User: The target is a septal ring lytic transglycosylase RlpA family protein from Deinococcus rubellus, possibly just one domain: MRLRGWLIAATLLASPTALAVRGQAVYYGGKYNPHTRMTAAHRTLPLGSWVRVSLSNGHSVDVLINDRGPFGNSRRIVDLSRTAAARLGILSKGVTEVDVRVLKYGRTGSVRR

The binder is a nanobody, numbered sequentially along its chain: QVKLQESGGGLVQPGGSLRLSCASSVPLSSIYYIGWYRQAPGKQRELVAGISRGGRTNYADSVKGRFTISRDDAKNTVFLQMNSLTTEDTAVYYCNATIQRGGDYYEYWGQGTQVTVSS

Predicted starting complex, target first:
């Protein structure tokens, strides 16, 4: 049976619902990566994930999750490298409210069983 | 390919202790990060404790002070000492290793070991 297609448009209604998590950003020196200094720590996302960290004024940065943390304060959901924090414009602040949205999850090297 | 084998799970009464082991098929010095994760039925997997290549450790708030992660490079094994266990600690515990190759990161998971805390 050929596609009678009717397909289509219905799938186009799927919203790009990247679930944003609101919380606090802090920053630190960052952990080395040979390709980018736009990095951050996150408690649980797979290392190698990319996230968008956004301010309420619409400014944002995209960062590679390459470290774990921050710990000790659950309101703090991301710890930006100094480079990423500078690009986001938050170096003058110790703690900043942000939205964090996953752009891409890190890779799995083997099949789990 | 990195193979991880967990052991040491079992049934324990509240207040008891267990020591989990994660044996690695590769030297621990070649691993970027090793974490213990747990997943209870119907819940999302959560990080419990981790240890970096440089030896820096980290813990979820819910286990800090009760659990200790450590490594023995000669045995290629990472341990999770779990003390003062409660029923809230009941879960499958997974070992996870991250390998860094250049700028890329690859995760490898063990099979998991069941920990059940009940009287």
């Amino acid at each position: 049976m050929r596609l009678r297609g009717w397909l289509i448009a219905a799938t186009l209604l799927a919203s790009p619902t990247a679930l944003a998590v609101r919380g606090q950003a802090v920053y630190y020196g960052g952990k080395y990566n040979p390709h980018t200094r736009m990095t951050a720590a996150h408690r649980t996302l797979p290392l190698g994930s990319w996230v968008r960290v956004s301010l309420s004024n619409g400014h944002s940065v995209d960062v590679l999750i390459n470290d774990r943390g921050p710990f000790g304060n659950s309101r703090r959901i991301v710890d930006l490298s100094r480079t990423a924090a500078a690009r986001l414009g938050i170096l003058s602040k110790g703690v900043t409210e942000v939205d964090v949205r996953v752009l891409k999850y890190g890779r799995t090297g083997s099949v789990r069983r | 390919q990195v193979k991880l084998q967990e052991s040491g799970g079992g049934l324990v009464q509240p207040g008891g202790s267990l020591r989990l082991s994660c044996a690695s098929s590769v030297p621990l010095s070649s691993i970027y990060y090793i974490g213990w994760y747990r997943q209870a039925p119907g819940k999302q997997r959560e990080l419990v404790a981790g240890i970096s290549r440089g030896g820096r450790t980290n813990y979820a708030d819910s286990v800090k002070g009760r659990f200790t992660i450590s490594r023995d490079d000669a045995k290629n094994t990472v341990f999770l000492q779990m003390n003062s266990l409660t029923t809230e600690d009941t879960a499958v515990y997974y070992c996870n290793a991250t390998i860094q190759r250049g700028g890329d990161y690859y995760e490898y998971w063990g099979q998991g070991t069941q920990v059940t805390v009940s009287s």

Where do they meet?

Expert: Mostly on target loops, around Lys31 to His35, Leu47, Asn66 to Phe71 and Arg107 to Gly109. All structures and binding effects here are computed, not measured.

User: Binder Tyr32, in CDR1, rests on target Lys31 and Leu47 and hydrogen-bonds to Asn66's backbone. Tyr59 (CDR2) grazes target Phe71, and Gln100 (CDR3) grazes target residues 32 to 34. Do Y32E, Y59S and Q100Y together reduce affinity?

Expert: Yes, predicted affinity falls sharply, and no reliable pose emerges. No single replacement can be blamed.

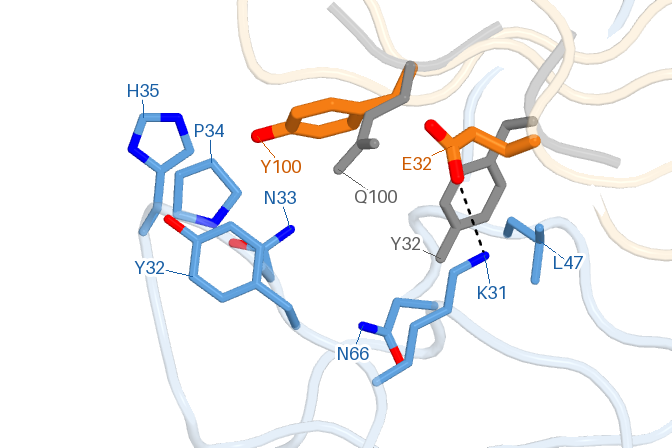
Y32E and Q100Y near target Lys31, Asn33 and Leu47, with old side chains gray, new ones orange and target residues blue. Throughout, dashed lines are the polar contacts of just the one model drawn; the description keeps to bonds found in a majority of the models.

User: Binder Gly102, in CDR3, brushes target Pro34 and His35. Should G102V improve things?

Expert: No, expect a steep decline, with placement uncertain. Branched valine may crowd or strain the loop.

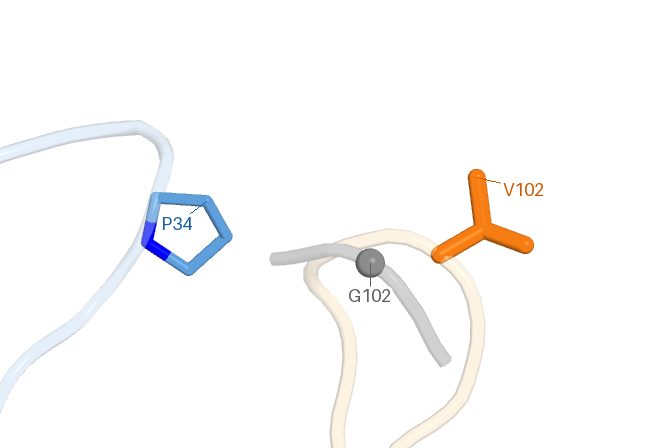
G102V beside target Pro34.

User: Binder Tyr33, in CDR1, lies against target Leu47 and Arg68. Where does Y33I land relative to the baseline, our best design so far?

Expert: Far below it, with no dependable predicted pose. Isoleucine is hydrophobic but probably cannot match a flat ring against arginine.

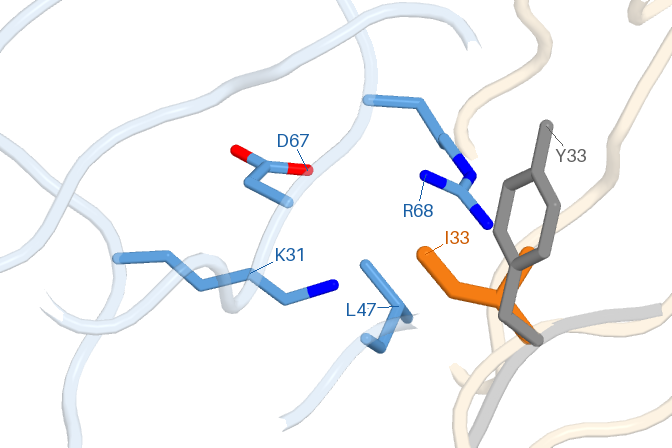
Y33I near target Leu47 and Arg68.

User: Binder Tyr106, in CDR3, leans on and hydrogen-bonds to target Arg107. Does Y106D reduce affinity?

Expert: Yes, greatly in the prediction, and the pose becomes doubtful. An opposite charge apparently cannot substitute for the ring's broad contact.

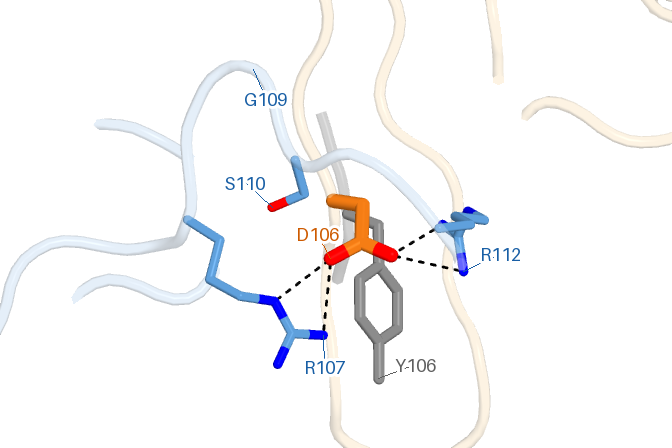
Y106D beside target Arg107.

User: Should we expect improvement from Y32W, where the binder's tyrosine meets target Lys31, Leu47 and Asn66?

Expert: No, expect a large decline and no settled pose. Tryptophan stays aromatic, but may be too bulky and lacks tyrosine's hydroxyl.

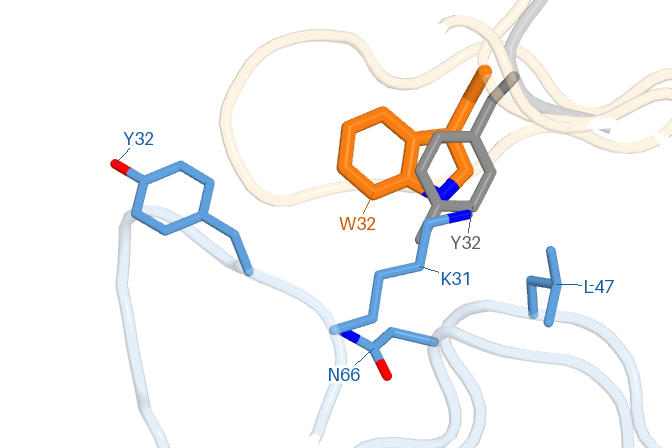
Y32W among target Lys31, Leu47 and Asn66.

User: Binder Gly103, in CDR3, makes a backbone hydrogen bond to target Asn33. Where does G103K land?

Expert: Above the baseline in the prediction, so it is carried forward. Lys103 trades that bond for contact with target His35. Binder Leu47, Asp61 and Asp104 now meet target Arg68, Gly72 and Arg107, respectively, while binder Tyr105 loses its packing against target Asn66. The gain may reflect both lysine's reach and this wider adjustment.

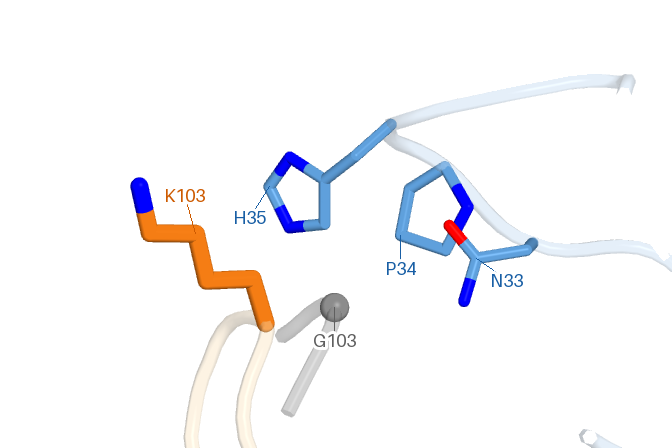
G103K near target Asn33 and His35.

User: Does Y32D, replacing the binder's ring on target Lys31 and Leu47, reduce affinity?

Expert: Yes, severely by prediction, leaving placement unresolved. Aspartate might complement the lysine, but is probably too short and polar to cover the leucine.

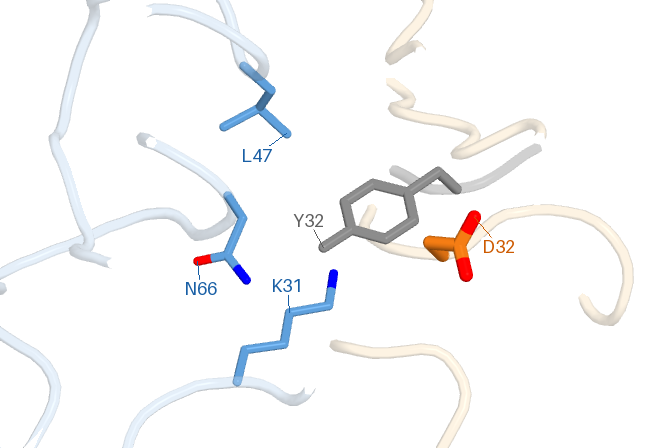
Y32D near target Lys31 and Leu47.

User: Binder Gln100 brushes target Asn33 and Pro34. Binder Asp104 and Tyr106 both contact target Arg107, the aspartate through a salt bridge. Should Q100L, D104E and Y106H improve the design?

Expert: No, expect a major decline without a trustworthy pose. Glutamate preserves the charge and histidine a ring, but their effects cannot be separated from leucine's.

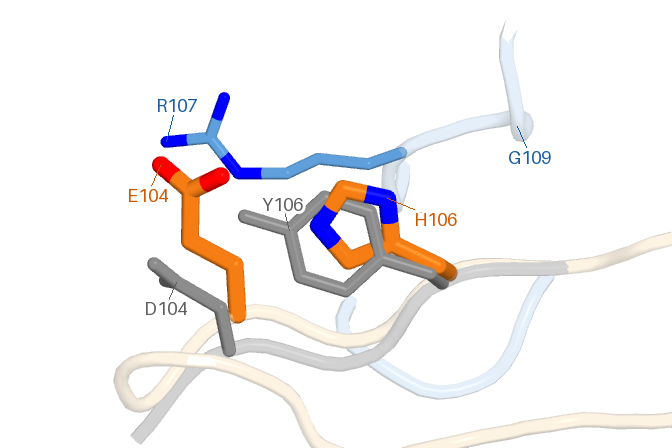
D104E and Y106H, overlaid on the baseline pose, near target Arg107.

User: Binder Glu107, in CDR3, touches target Pro46 and pairs backbone to backbone with target Arg107 and Gly109. Where does E107V land?

Expert: Far below the baseline, with an uncertain predicted pose. Valine could in principle keep those backbone bonds, so the contacts don't explain this.

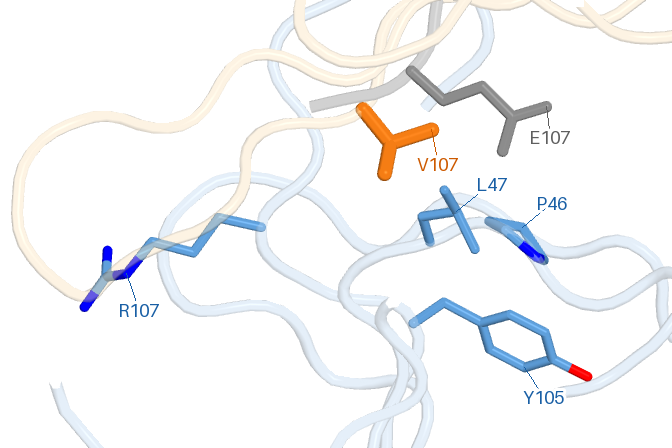
E107V near target Pro46 and Arg107.

User: Binder Gly102 skims target His35, Lys103 rests on it, and Asp104 pairs with target Arg107. Do G102Y, K103S and D104Q reduce affinity?

Expert: Yes, predicted affinity drops heavily, and no credible pose remains. Added bulk, lost reach and lost charge could each contribute.

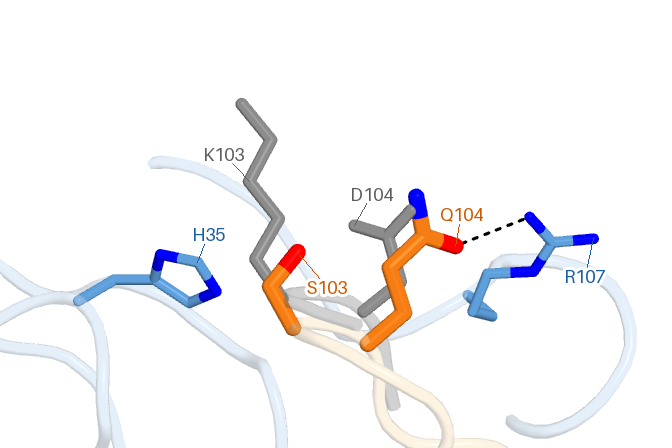
K103S and D104Q near target His35 and Arg107.

User: Binder Gln100 grazes target Asn33 and Pro34, Tyr106 meets target Arg107, and Glu107 contacts target Pro46, Arg107 and Gly109. Should Q100N, Y106K and E107L help?

Expert: No, expect a steep decline and unclear placement. Swapping a ring for a positive charge beside arginine is one suspect, though not isolated.

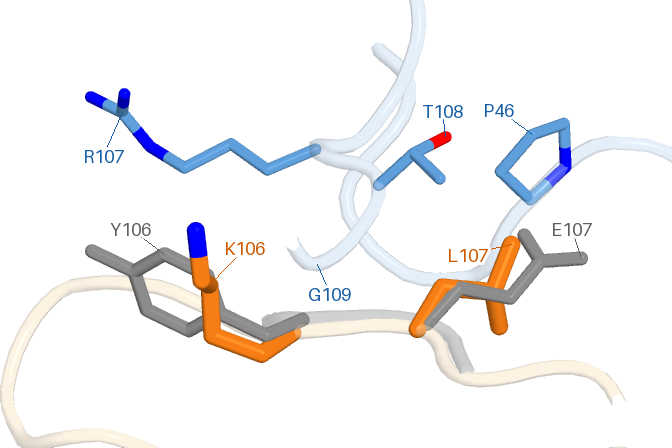
Y106K and E107L, overlaid on the baseline pose, near target Pro46 and Arg107.

User: Where does Y106R alone land, replacing the binder's ring against target Arg107?

Expert: Far below the baseline, without a firm predicted pose. Charge repulsion is possible, but aspartate also fares badly, suggesting that the ring itself matters.

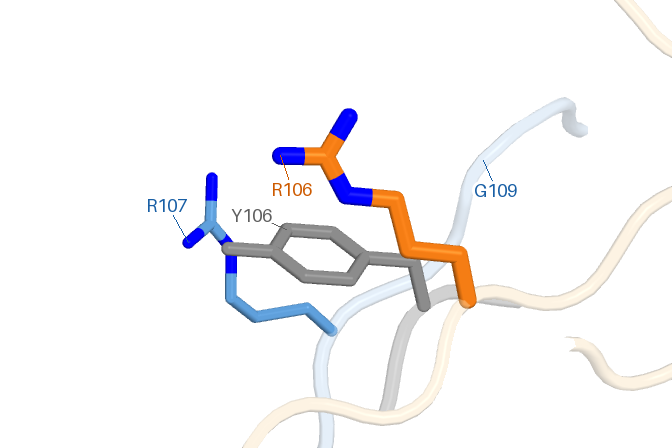
Y106R beside target Arg107.

User: Binder Gly102 and Lys103 adjoin target His35, while Glu107 touches target Pro46 and bonds to the backbone of Arg107 and Gly109. Do G102S, K103G and E107P reduce affinity?

Expert: No, they raise predicted affinity, giving a new baseline with a shifted pose. Ser102 makes a backbone hydrogen bond to target His35, and the restored Gly103 regains its bond to Asn33. Pro107 gives up the backbone pairing and nestles against target Arg107 and Thr108.

Binder Tyr105 again packs against target Asn66, and framework Trp109 engages target Thr108 and Ser110. The binder's Tyr37 hydrogen bond to target Arg68 and Asp104 salt bridge disappear. Proline may stiffen CDR3 usefully, but the three replacements share the credit.

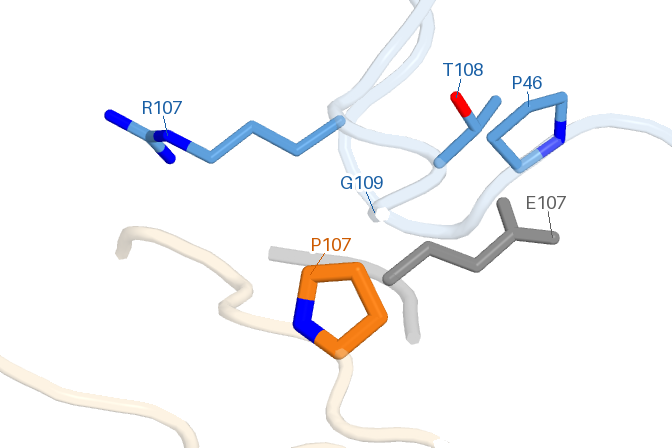
E107P near target Pro46, Arg107 and Thr108.

User: Binder Tyr105, in CDR3, spans target Leu47, Gly48, Leu64 and Asn66 and hydrogen-bonds to Asn33 and Arg107. Binder Tyr32 covers target Lys31 and Leu47, and Tyr106 meets Arg107. Should Y32H, Y105R and Y106N improve binding?

Expert: No, expect a large decline with no stable placement. Three tyrosines give way to more polar residues, probably sacrificing packing, though their shares are unknown.

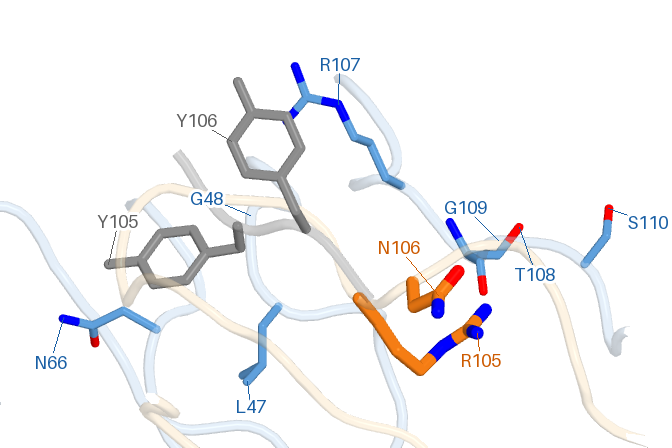
Y105R and Y106N, overlaid on the baseline pose, near target Leu47 and Arg107.

User: Binder Ser52, in CDR2, grazes target Lys31, Tyr105 covers the Leu47 and Leu64 patch, and Pro107 meets target Arg107 and Thr108. Where do S52D, Y105W and P107V land?

Expert: Far below the baseline, with a doubtful predicted pose. Tryptophan may overfill the patch, but valine at 107 has already fared badly alone.

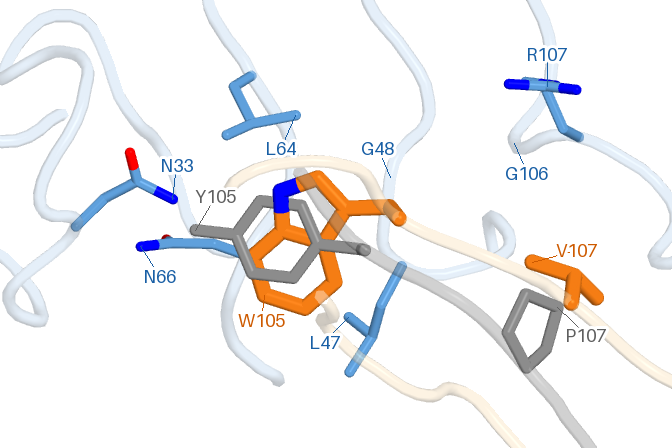
Y105W and P107V near target Leu47, Leu64 and Arg107.

User: Binder Tyr32 contacts target Lys31, Leu47 and Asn66, Gln100 skims target residues 32 to 34, and Gly103 bonds to target Asn33. Do Y32M, Q100G and G103K reduce affinity?

Expert: Yes, predicted affinity falls greatly, though a pose persists. Met32 makes only a backbone hydrogen bond to target Lys31, and Gly100 has no lasting contact. Lys103 meets target His35, and binder Asp104 regains its salt bridge to Arg107. Since G103K helps an earlier design, the lost tyrosine is a likelier cause, though unproven.

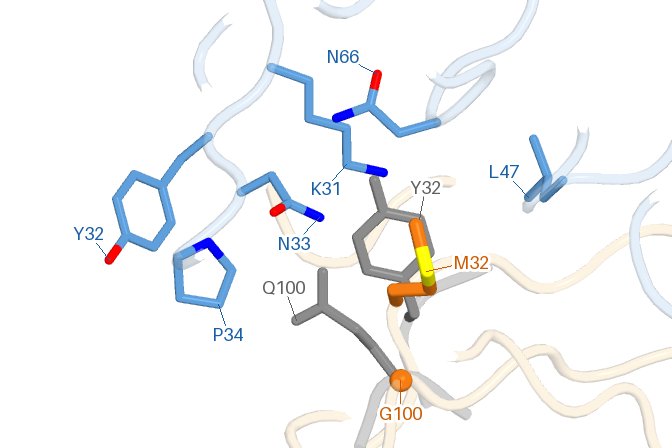
Y32M and Q100G near target Lys31, Asn33 and Leu47.

User: Binder Arg56, in CDR2, forms a salt bridge with target Asp67 but sits near positively charged Lys31. Binder Tyr32 bonds to target Asn66, and Pro107 touches Arg107 and Thr108. Should Y32F, R56F and P107E help?

Expert: No, expect a sharp decline and an unreliable pose. The hydroxyl, salt bridge and proline vanish together, so any of them could matter.

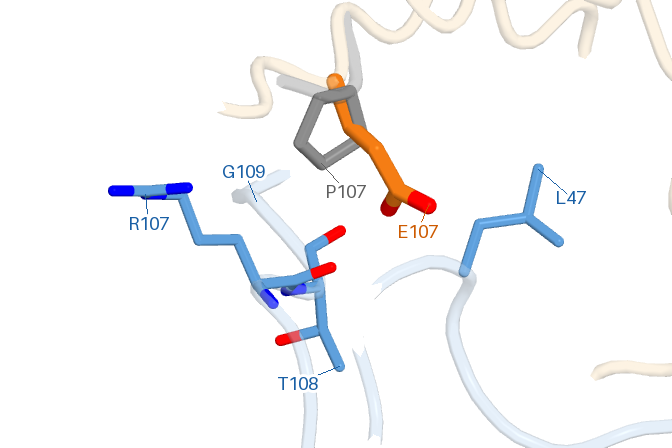
P107E, overlaid on the baseline pose, near target Arg107 and Thr108.

User: Where does Y32R land, replacing the binder's tyrosine against target Lys31, Leu47 and Asn66?

Expert: Far below the baseline, with no convincing predicted pose. Arginine might repel the lysine, but the losses with aspartate and tryptophan suggest a need for tyrosine's particular shape and hydroxyl.

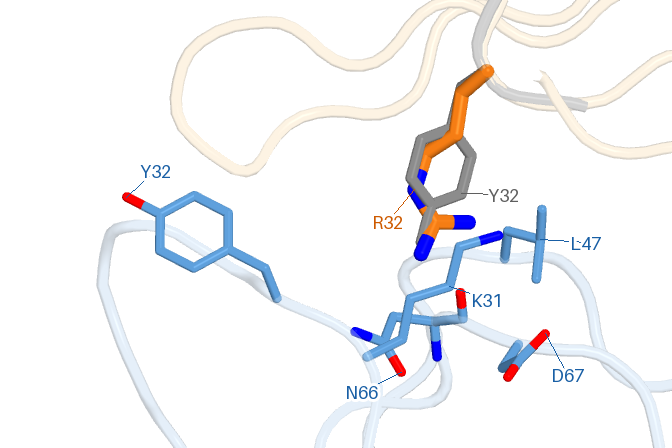
Y32R, overlaid on the baseline pose, near target Lys31, Leu47 and Asn66.

User: Which design is best overall?

Expert: The one differing from the start by G102S and E107P, predicted to bind far better and with a confidently modelled interface: QVKLQESGGGLVQPGGSLRLSCASSVPLSSIYYIGWYRQAPGKQRELVAGISRGGRTNYADSVKGRFTISRDDAKNTVFLQMNSLTTEDTAVYYCNATIQRSGDYYPYWGQGTQVTVSS

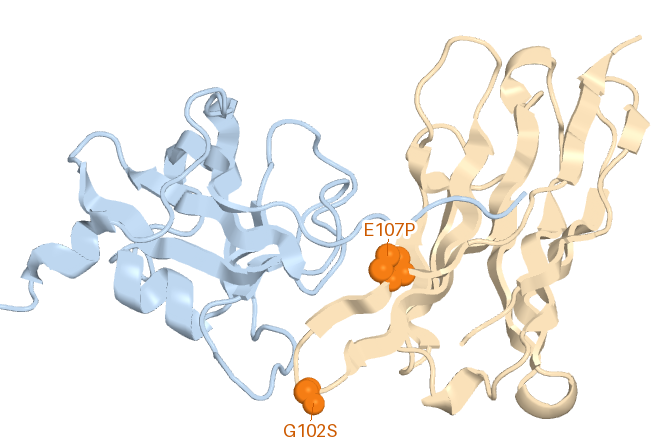
The final complex, with the target pale blue, the binder pale orange, and the G102S and E107P side chains as orange spheres.

User: What does this target want from a binder?

Expert: The predictions favor tyrosines at binder position 32, against target Lys31, Leu47 and Asn66, at 33, against Arg68, and at 106, against Arg107. Each suffers when replaced alone. Tyr105 covers the target's leucine patch and Arg56 pairs with Asp67, though both are only changed alongside other positions.

In CDR3, they favor small Ser102 and Gly103, whose backbones bond to target His35 and Asn33, combined with Pro107. Lysine at 103 also helps in the starting context. In the best pose, binder framework Tyr94, Trp109 and Gln111 extend the contact along target Thr108 to Arg112.

They disfavor valine at 102 or 107, isoleucine at 33, tryptophan at 32, and trading the ring at 32 or 106 for a charge, even one that looks complementary.